# Nanobody substitutions against a DUF1540 protein

The target is a DUF1540 domain-containing protein from Lachnospiraceae: MTNLECSVRNCLYNEENRCCKGEIKVGGDEANRTEETCCRSFVERARNVYSNVSGQPSERLQVRCTAANCKYNDSWKCSASHIGIAGSNATNWEDTECSSFRLS

The starting nanobody, numbered sequentially along its chain: EVQLVESGGGLVQAGESLRLSCAASGSISDIEFAGWYRQPPGKQREGVAAIDEDGILLYAESVKGRFAISKANAKNTVYLQMNSLRPEDTAVYYCKVIVDFKSYWGQGTQVTVSS

A model of the two together, with the target as the first chain:
Amino acid sequence: MTNLECSVRNCLYNEENRCCKGEIKVGGDEANRTEETCCRSFVERARNVYSNVSGQPSERLQVRCTAANCKYNDSWKCSASHIGIAGSNATNWEDTECSSFRLS
Amino acid sequence: EVQLVESGGGLVQAGESLRLSCAASGSISDIEFAGWYRQPPGKQREGVAAIDEDGILLYAESVKGRFAISKANAKNTVYLQMNSLRPEDTAVYYCKVIVDFKSYWGQGTQVTVSS
């Protein structure tokens, strides 16, 4: 389990900088920089207010990660105790990034 | 490549029901996200209902209790059951799915609810 702070407020799953999913997928197979990573679980929020999410926002969740060059990647899972996901004004998953990426 | 075909729209009277279908075809892996969106006349497109691979359900407040999204994975089909329809539900309804991290949109189906 990893503590997550997500600043991508226009993500459908974002609630007060927490994520309503129990698991997210971080991409960036050949990433050497944070900007080359992404949250592939991102879905752009519609302009109207959604309510009654069956998932609950949580500070902790599972992180699957394909960024093989990240020092925290341990067998395709994130071993960091805390990570951030960034990407203000994202319109797709490519506009997001894992701000905690560290080249190993 | 995924192709989506929406069906089930039409003209109905207030209080009646419709069931929209969105059938996905082509190179199909598991559907990671499915959502229904609508564009009322003269307004911006808005979200209606969504379901994801984890079973998380989301509904716009205006349709909660009246609409139900579901999916039949064996048929790669997403449904929107629309009960107790109101004239305000009149819109072009669009299906969106995410497959293999790519978003696909349907062509839209018109739903018109008369008083």

All structures and effects described here come from computation, not from experiment.

1. E53Y, in the binder's CDR2, is predicted to destabilize the complex. The original glutamate forms a salt bridge with target K25, whereas the mutant cannot be placed reliably on the target. Losing the charge pair is a plausible cause, and the starting design remains the current lead.

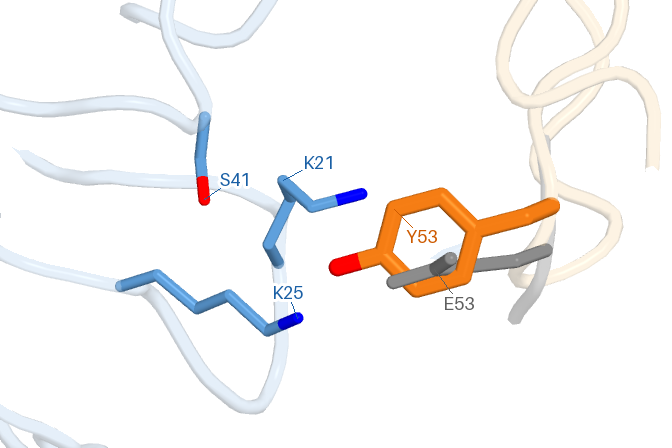
E53Y near target K21 and K25, with the old side chain gray, the new one orange and target residues blue. The close-ups each come from a single predicted structure, whose polar contacts are dashed; the text counts only contacts that most of the models share.

2. With I56P, also in CDR2, predicted affinity decreases sharply. Isoleucine packs against target Y13 and K21, and with proline no dependable pose emerges. Proline has less reach and constrains the backbone, either of which could spoil the fit.

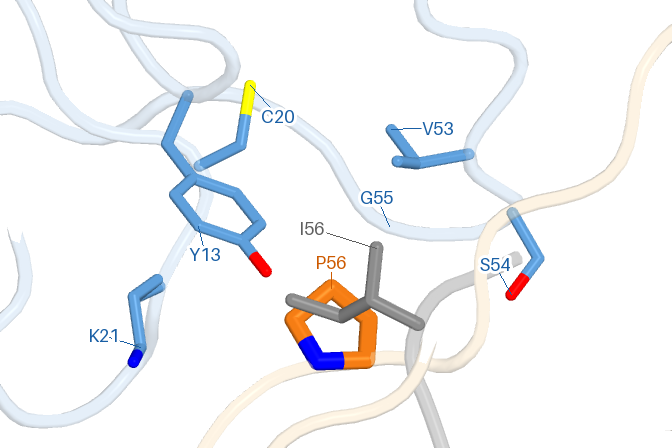
I56P beside target Y13, C20 and K21.

3. Computed binding goes up with I56L. Leucine keeps the contact with target Y13 and trades K21 for target C20 and G55, although binder D52 loses its hydrogen bond and packing with Y13. Leucine branches farther from the backbone than isoleucine, which may fit this patch better while staying hydrophobic. This mutant becomes the current lead.

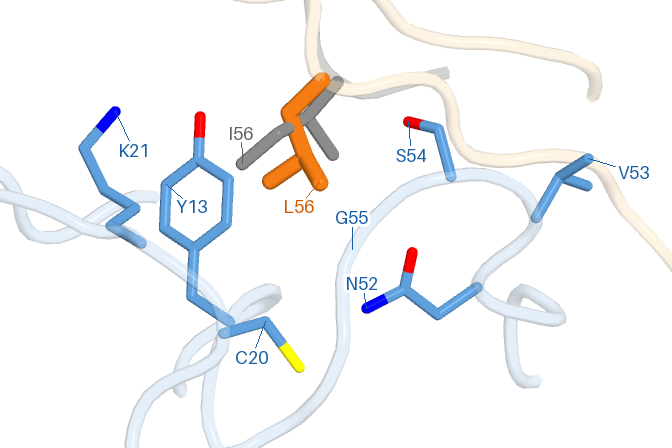
I56L among target Y13, C20, K21 and G55.

4. F33W, in CDR1, decreases predicted affinity. Phenylalanine lies against target L12 and V43. Tryptophan keeps L12 and adds a hydrogen bond to target Y13, but it leaves V43 and the binder adopts a different pose. The larger ring may not fit the original arrangement.

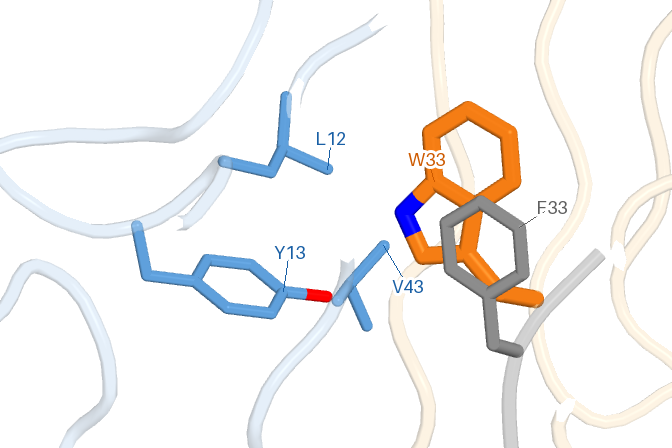
F33W with target L12, Y13 and V43.

5. L56Q is predicted to destabilize the complex severely. Leucine's packing on target Y13, C20 and G55 gives way to an uncertain pose. Glutamine is similar in size but ends in a polar amide, which suggests that this CDR2 site needs hydrophobic character as well as volume.

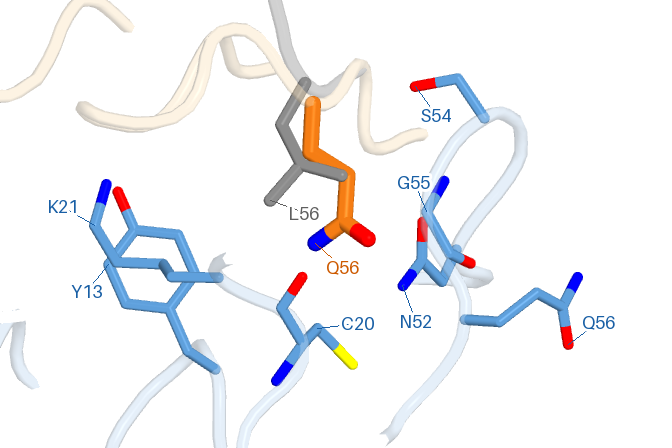
L56Q, overlaid on the lead's pose, near target Y13, C20 and G55.

6. Computed binding goes down steeply with F101E, in CDR3. Phenylalanine rests on target R40 and makes a backbone hydrogen bond with target W93. Glutamate replaces both interactions with a salt bridge to R40. Pairing an acid with arginine looks attractive, but an exposed salt bridge competes with water and apparently cannot repay what is lost.

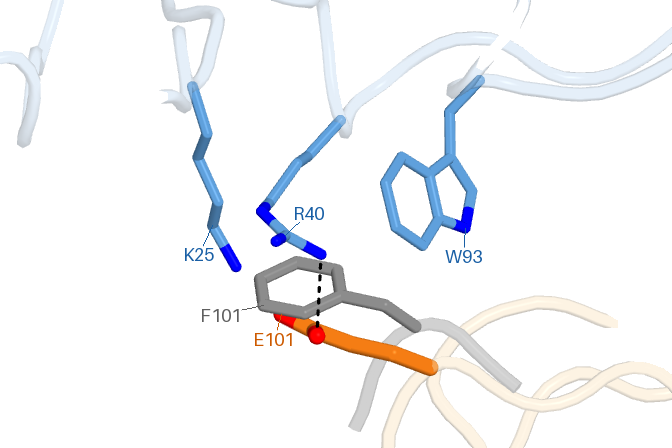
F101E beside target K25, R40 and W93.

7. Combining L56I and L58Y in CDR2 with I98F and F101L in CDR3 greatly decreases predicted affinity. In the current lead, L56 meets target Y13, C20 and G55, L58 meets target L12 and Y50, I98 grazes target V43, and F101 engages target R40 and W93. The mutant has no trustworthy pose. L56I undoes an earlier gain, but the share of each substitution is unknown.

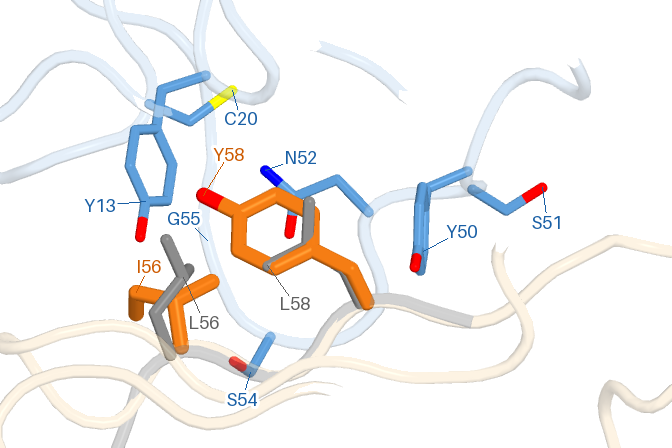
L58Y and L56I, overlaid on the lead's pose, near target Y13, C20 and Y50.

8. L56Y is predicted to destabilize the complex strongly. The model no longer settles on a binding arrangement. Tyrosine offers plenty of packing surface, but its rigid ring may be too bulky for the space leucine fills among target Y13, C20 and G55.

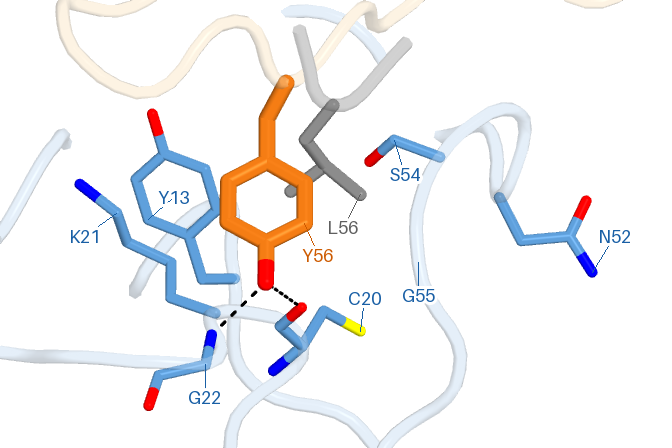
L56Y with target Y13, C20, K21 and G55.

9. When D52S, E53F, L58I and Y59F are made together in CDR2, computed binding goes far down. Before the change, D52 pairs with target K21 and E53 with target K21 and K25. L58 packs on target L12 and Y50, while Y59 shares a backbone hydrogen bond with target S51 and touches target V53. The mutant's pose is unresolved. Removing acids that face lysines is a likely contributor, though this mutant cannot establish it.

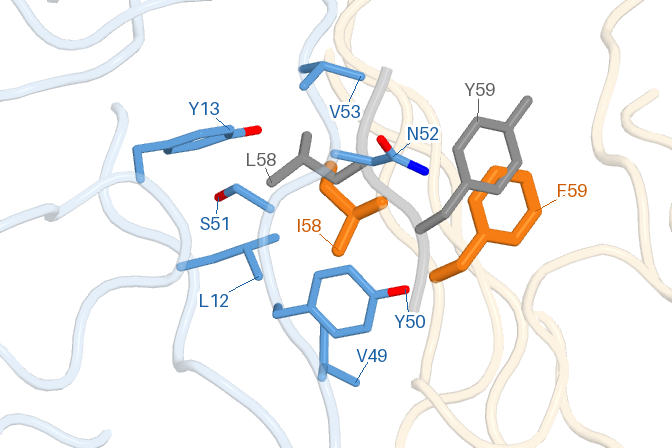
L58I and Y59F near target L12, Y50, S51 and V53.

10. I98K, in CDR3, brings a large decrease in predicted affinity. Isoleucine only brushes target V43, so lost contacts hardly explain why the mutant lacks a reliable pose. A positive charge may be unwelcome near V43 and target R40, or isoleucine may help shape the binder's own loop.

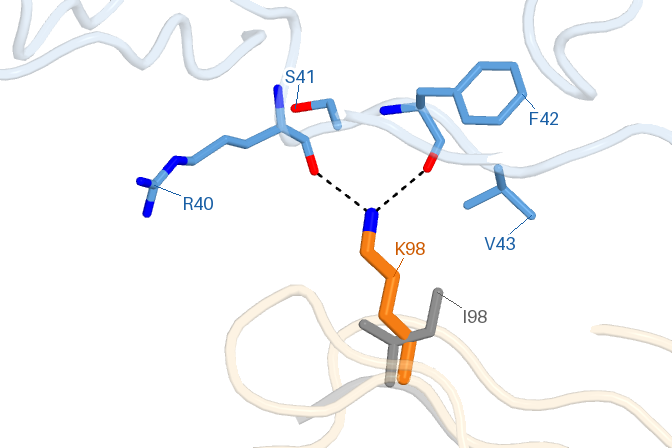
I98K near target R40, F42 and V43.

11. L58F, in CDR2, is predicted to stabilize the complex. Phenylalanine retains leucine's packing on target L12 and Y50 and also reaches target Y13 and N52. Binder D52 recovers its hydrogen bond and packing with Y13, while framework E61 loses a hydrogen bond to target S51. The broad ring probably covers this tyrosine-lined surface more fully. The mutant, carrying I56L and L58F, is now the current lead.

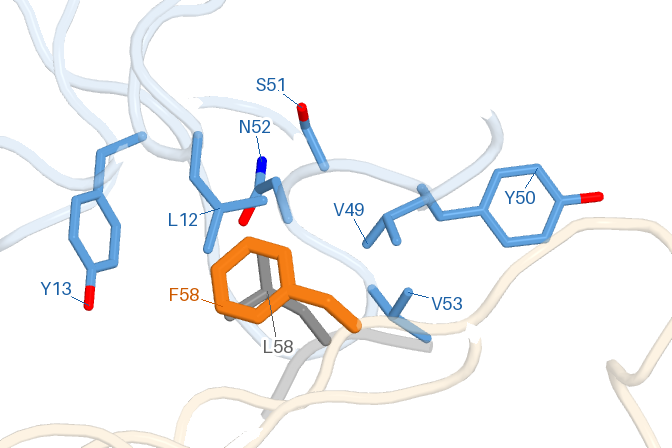
L58F among target L12, Y13, Y50 and N52.

12. Predicted affinity decreases with D54H, G55Y and L57R in CDR2 plus F101Q in CDR3. Histidine gives up the salt bridge to target K21, and tyrosine, like the glycine before it, only skims target S54. Arginine loses leucine's backbone hydrogen bonds with target V53 and S54. Glutamine leaves target K25 but keeps R40 and the bond to W93, on which it now also packs.

Elsewhere, binder E53 switches from target K25 to K21, and binder K64 comes to rest on target S51. The lost CDR2 bonds could explain the result, but no substitution is tested alone.

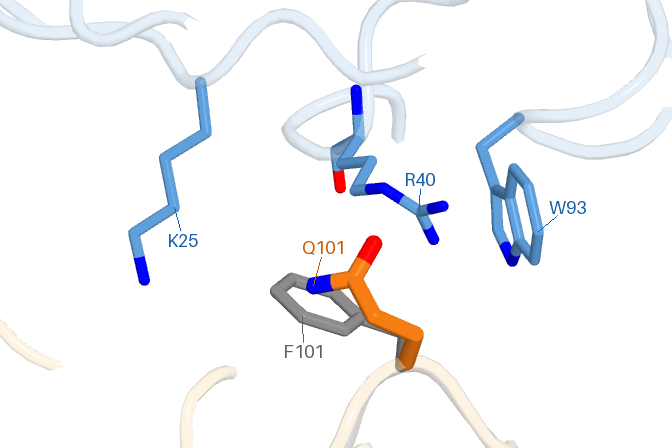
F101Q with target K25, R40 and W93.

13. Together, E32Q in CDR1, L57I in CDR2, and F101Y and K102R in CDR3 make computed binding go up. Isoleucine preserves the backbone hydrogen bonds with target V53 and S54 and adds packing on V53. Tyrosine holds target R40 and the bond to W93, though not K25. Binder positions 32 and 102 make no lasting contact before or after.

In the framework, V48 gains a backbone hydrogen bond to target Y50, and E61 regains its bond to target S51. Closer pairing along this stretch of target may help, but the credit belongs to the group. All four substitutions pass into the current lead.

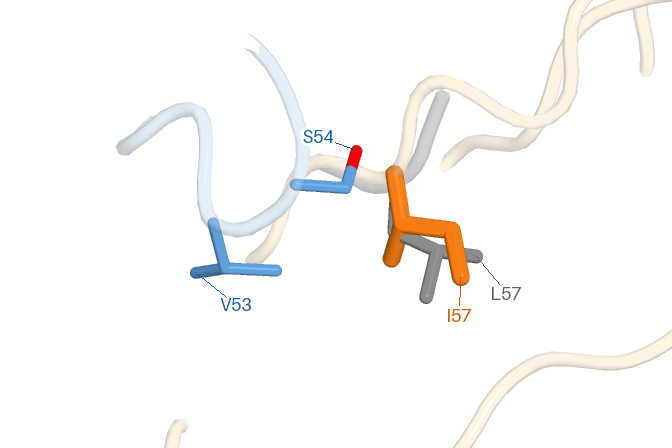
L57I beside target V53 and S54.

14. F33Y leaves predicted affinity essentially unchanged. Tyrosine packs on target L12 and V43 just as phenylalanine does, and its hydroxyl finds no partner on the target. A six-membered ring seems to be what this CDR1 site uses, and the current lead keeps F33.

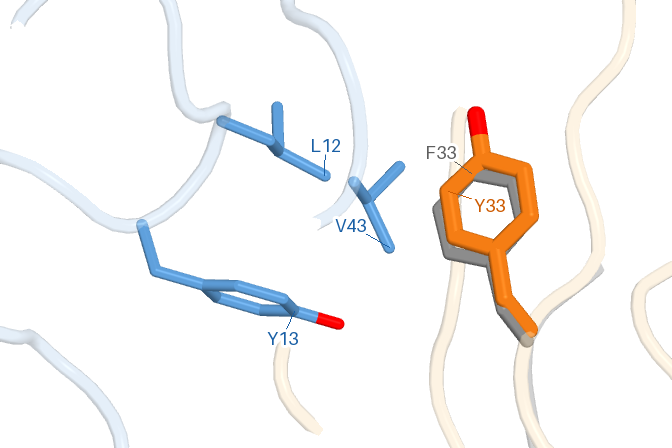
F33Y with target L12, Y13 and V43.

15. F33Y, F58Y, Y59I and Y101L, spread across all three CDRs, together leave computed binding about level. Binder positions 33, 58 and 59 keep their partners, including the bond from 59 to target S51, which uses only backbone atoms. L101 retains target R40 and the bond to W93 and adds packing on W93. Framework E61 gains packing and a backbone hydrogen bond with target V49.

These sites appear to accept some variety, although gains and losses could be cancelling. Y58 and L101 also appear in mutant 7, so neither is ruinous in every setting. The current lead is unchanged.

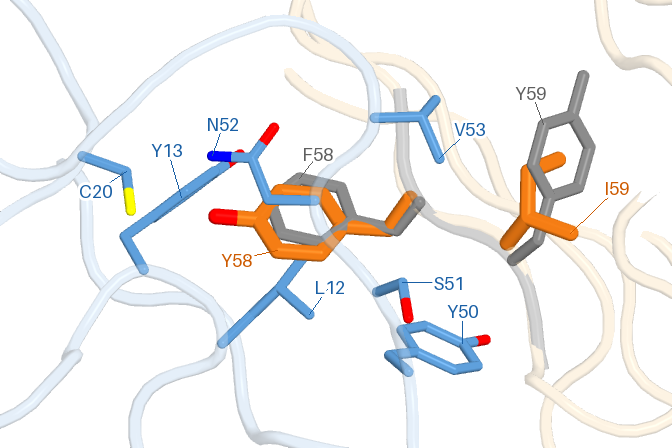
F58Y and Y59I near target L12, Y13, Y50, S51 and V53.

16. L56H is predicted to destabilize the complex. In the current lead, this CDR2 leucine packs on target Y13, C20 and K21. Histidine keeps K21 and hydrogen-bonds to the backbone of C20, and binder E53 gains a salt bridge with K21, but the packing on Y13 and C20 disappears. The new polar bonds seem a poor exchange for hydrophobic contact.

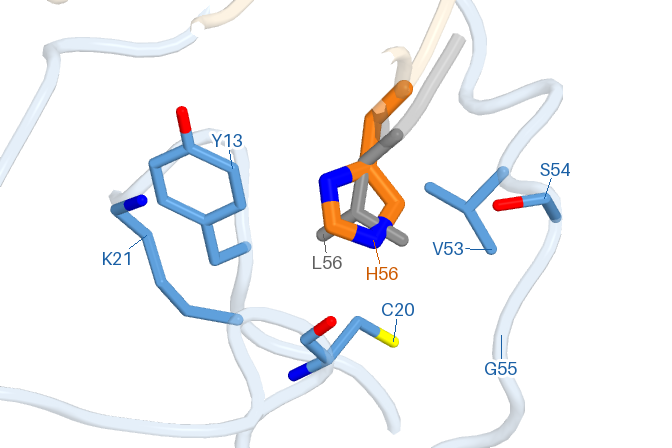
L56H beside target Y13, C20 and K21.

17. With F33M in CDR1, G55V and Y59D in CDR2, and I98T in CDR3, predicted affinity decreases drastically. In the current lead, F33 covers target L12 and V43, G55 bonds to target S54 through the backbone, Y59 engages target S51 and V53, and I98 lightly touches V43. No credible pose remains for the mutant. Valine may strain a turn that suits glycine, and aspartate favors strand pairing poorly, but the causes cannot be separated.

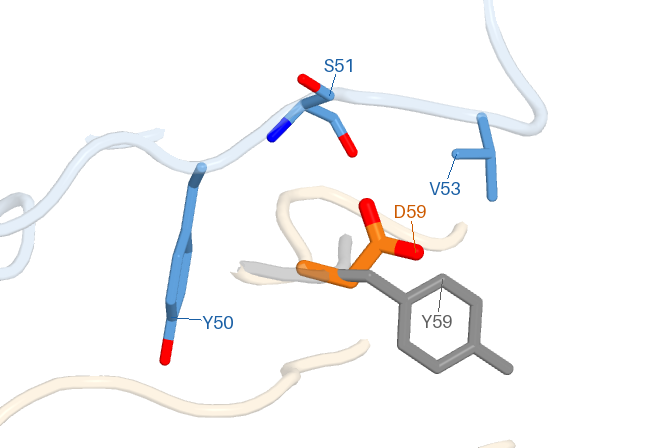
Y59D, overlaid on the lead's pose, near target Y50, S51 and V53.

The best design overall is mutant 13, which carries E32Q, I56L, L57I, L58F, F101Y and K102R. Its predicted affinity is far higher than that of the starting nanobody, and its interface is modelled with moderate confidence.

Final sequence: EVQLVESGGGLVQAGESLRLSCAASGSISDIQFAGWYRQPPGKQREGVAAIDEDGLIFYAESVKGRFAISKANAKNTVYLQMNSLRPEDTAVYYCKVIVDYRSYWGQGTQVTVSS

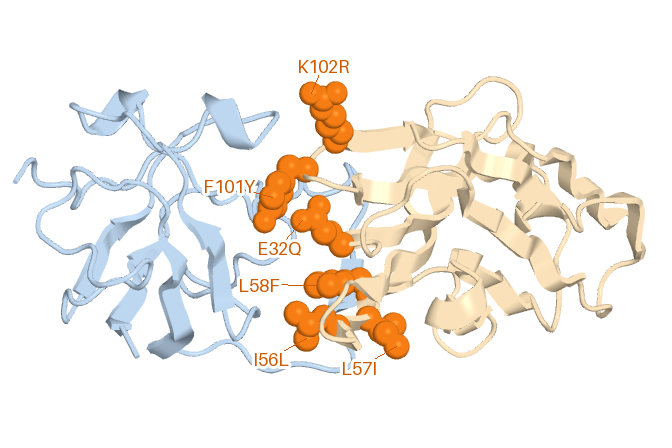
The final complex, with the target pale blue, the binder pale orange and the side chains that differ from the start as orange spheres.

The predictions favor a binder whose CDR2 covers the target's L12, Y13, C20 and Y50 with nonpolar surface. The clearest preferences are leucine at binder position 56 and an aromatic ring at 58, with phenylalanine or tyrosine at 33 lying on target L12 and V43. Binder positions 57 and 59 pair their backbones with target V53 and S51, supported by G55 and by framework residues along target R47 to V53. Acids at binder positions 52 and 54 face target K21. E53 is also worth keeping, although it has no steady contact in the final model. At binder position 101, the favored designs use an uncharged, largely hydrophobic side chain that rests on target R40 and preserves the backbone bond to target W93.

The predictions disfavor proline, polar or aromatic side chains at binder position 56, tryptophan at 33, tyrosine at 53, lysine at 98 and glutamate at 101. In these models, a new hydrogen bond or salt bridge tends not to pay when it displaces good packing.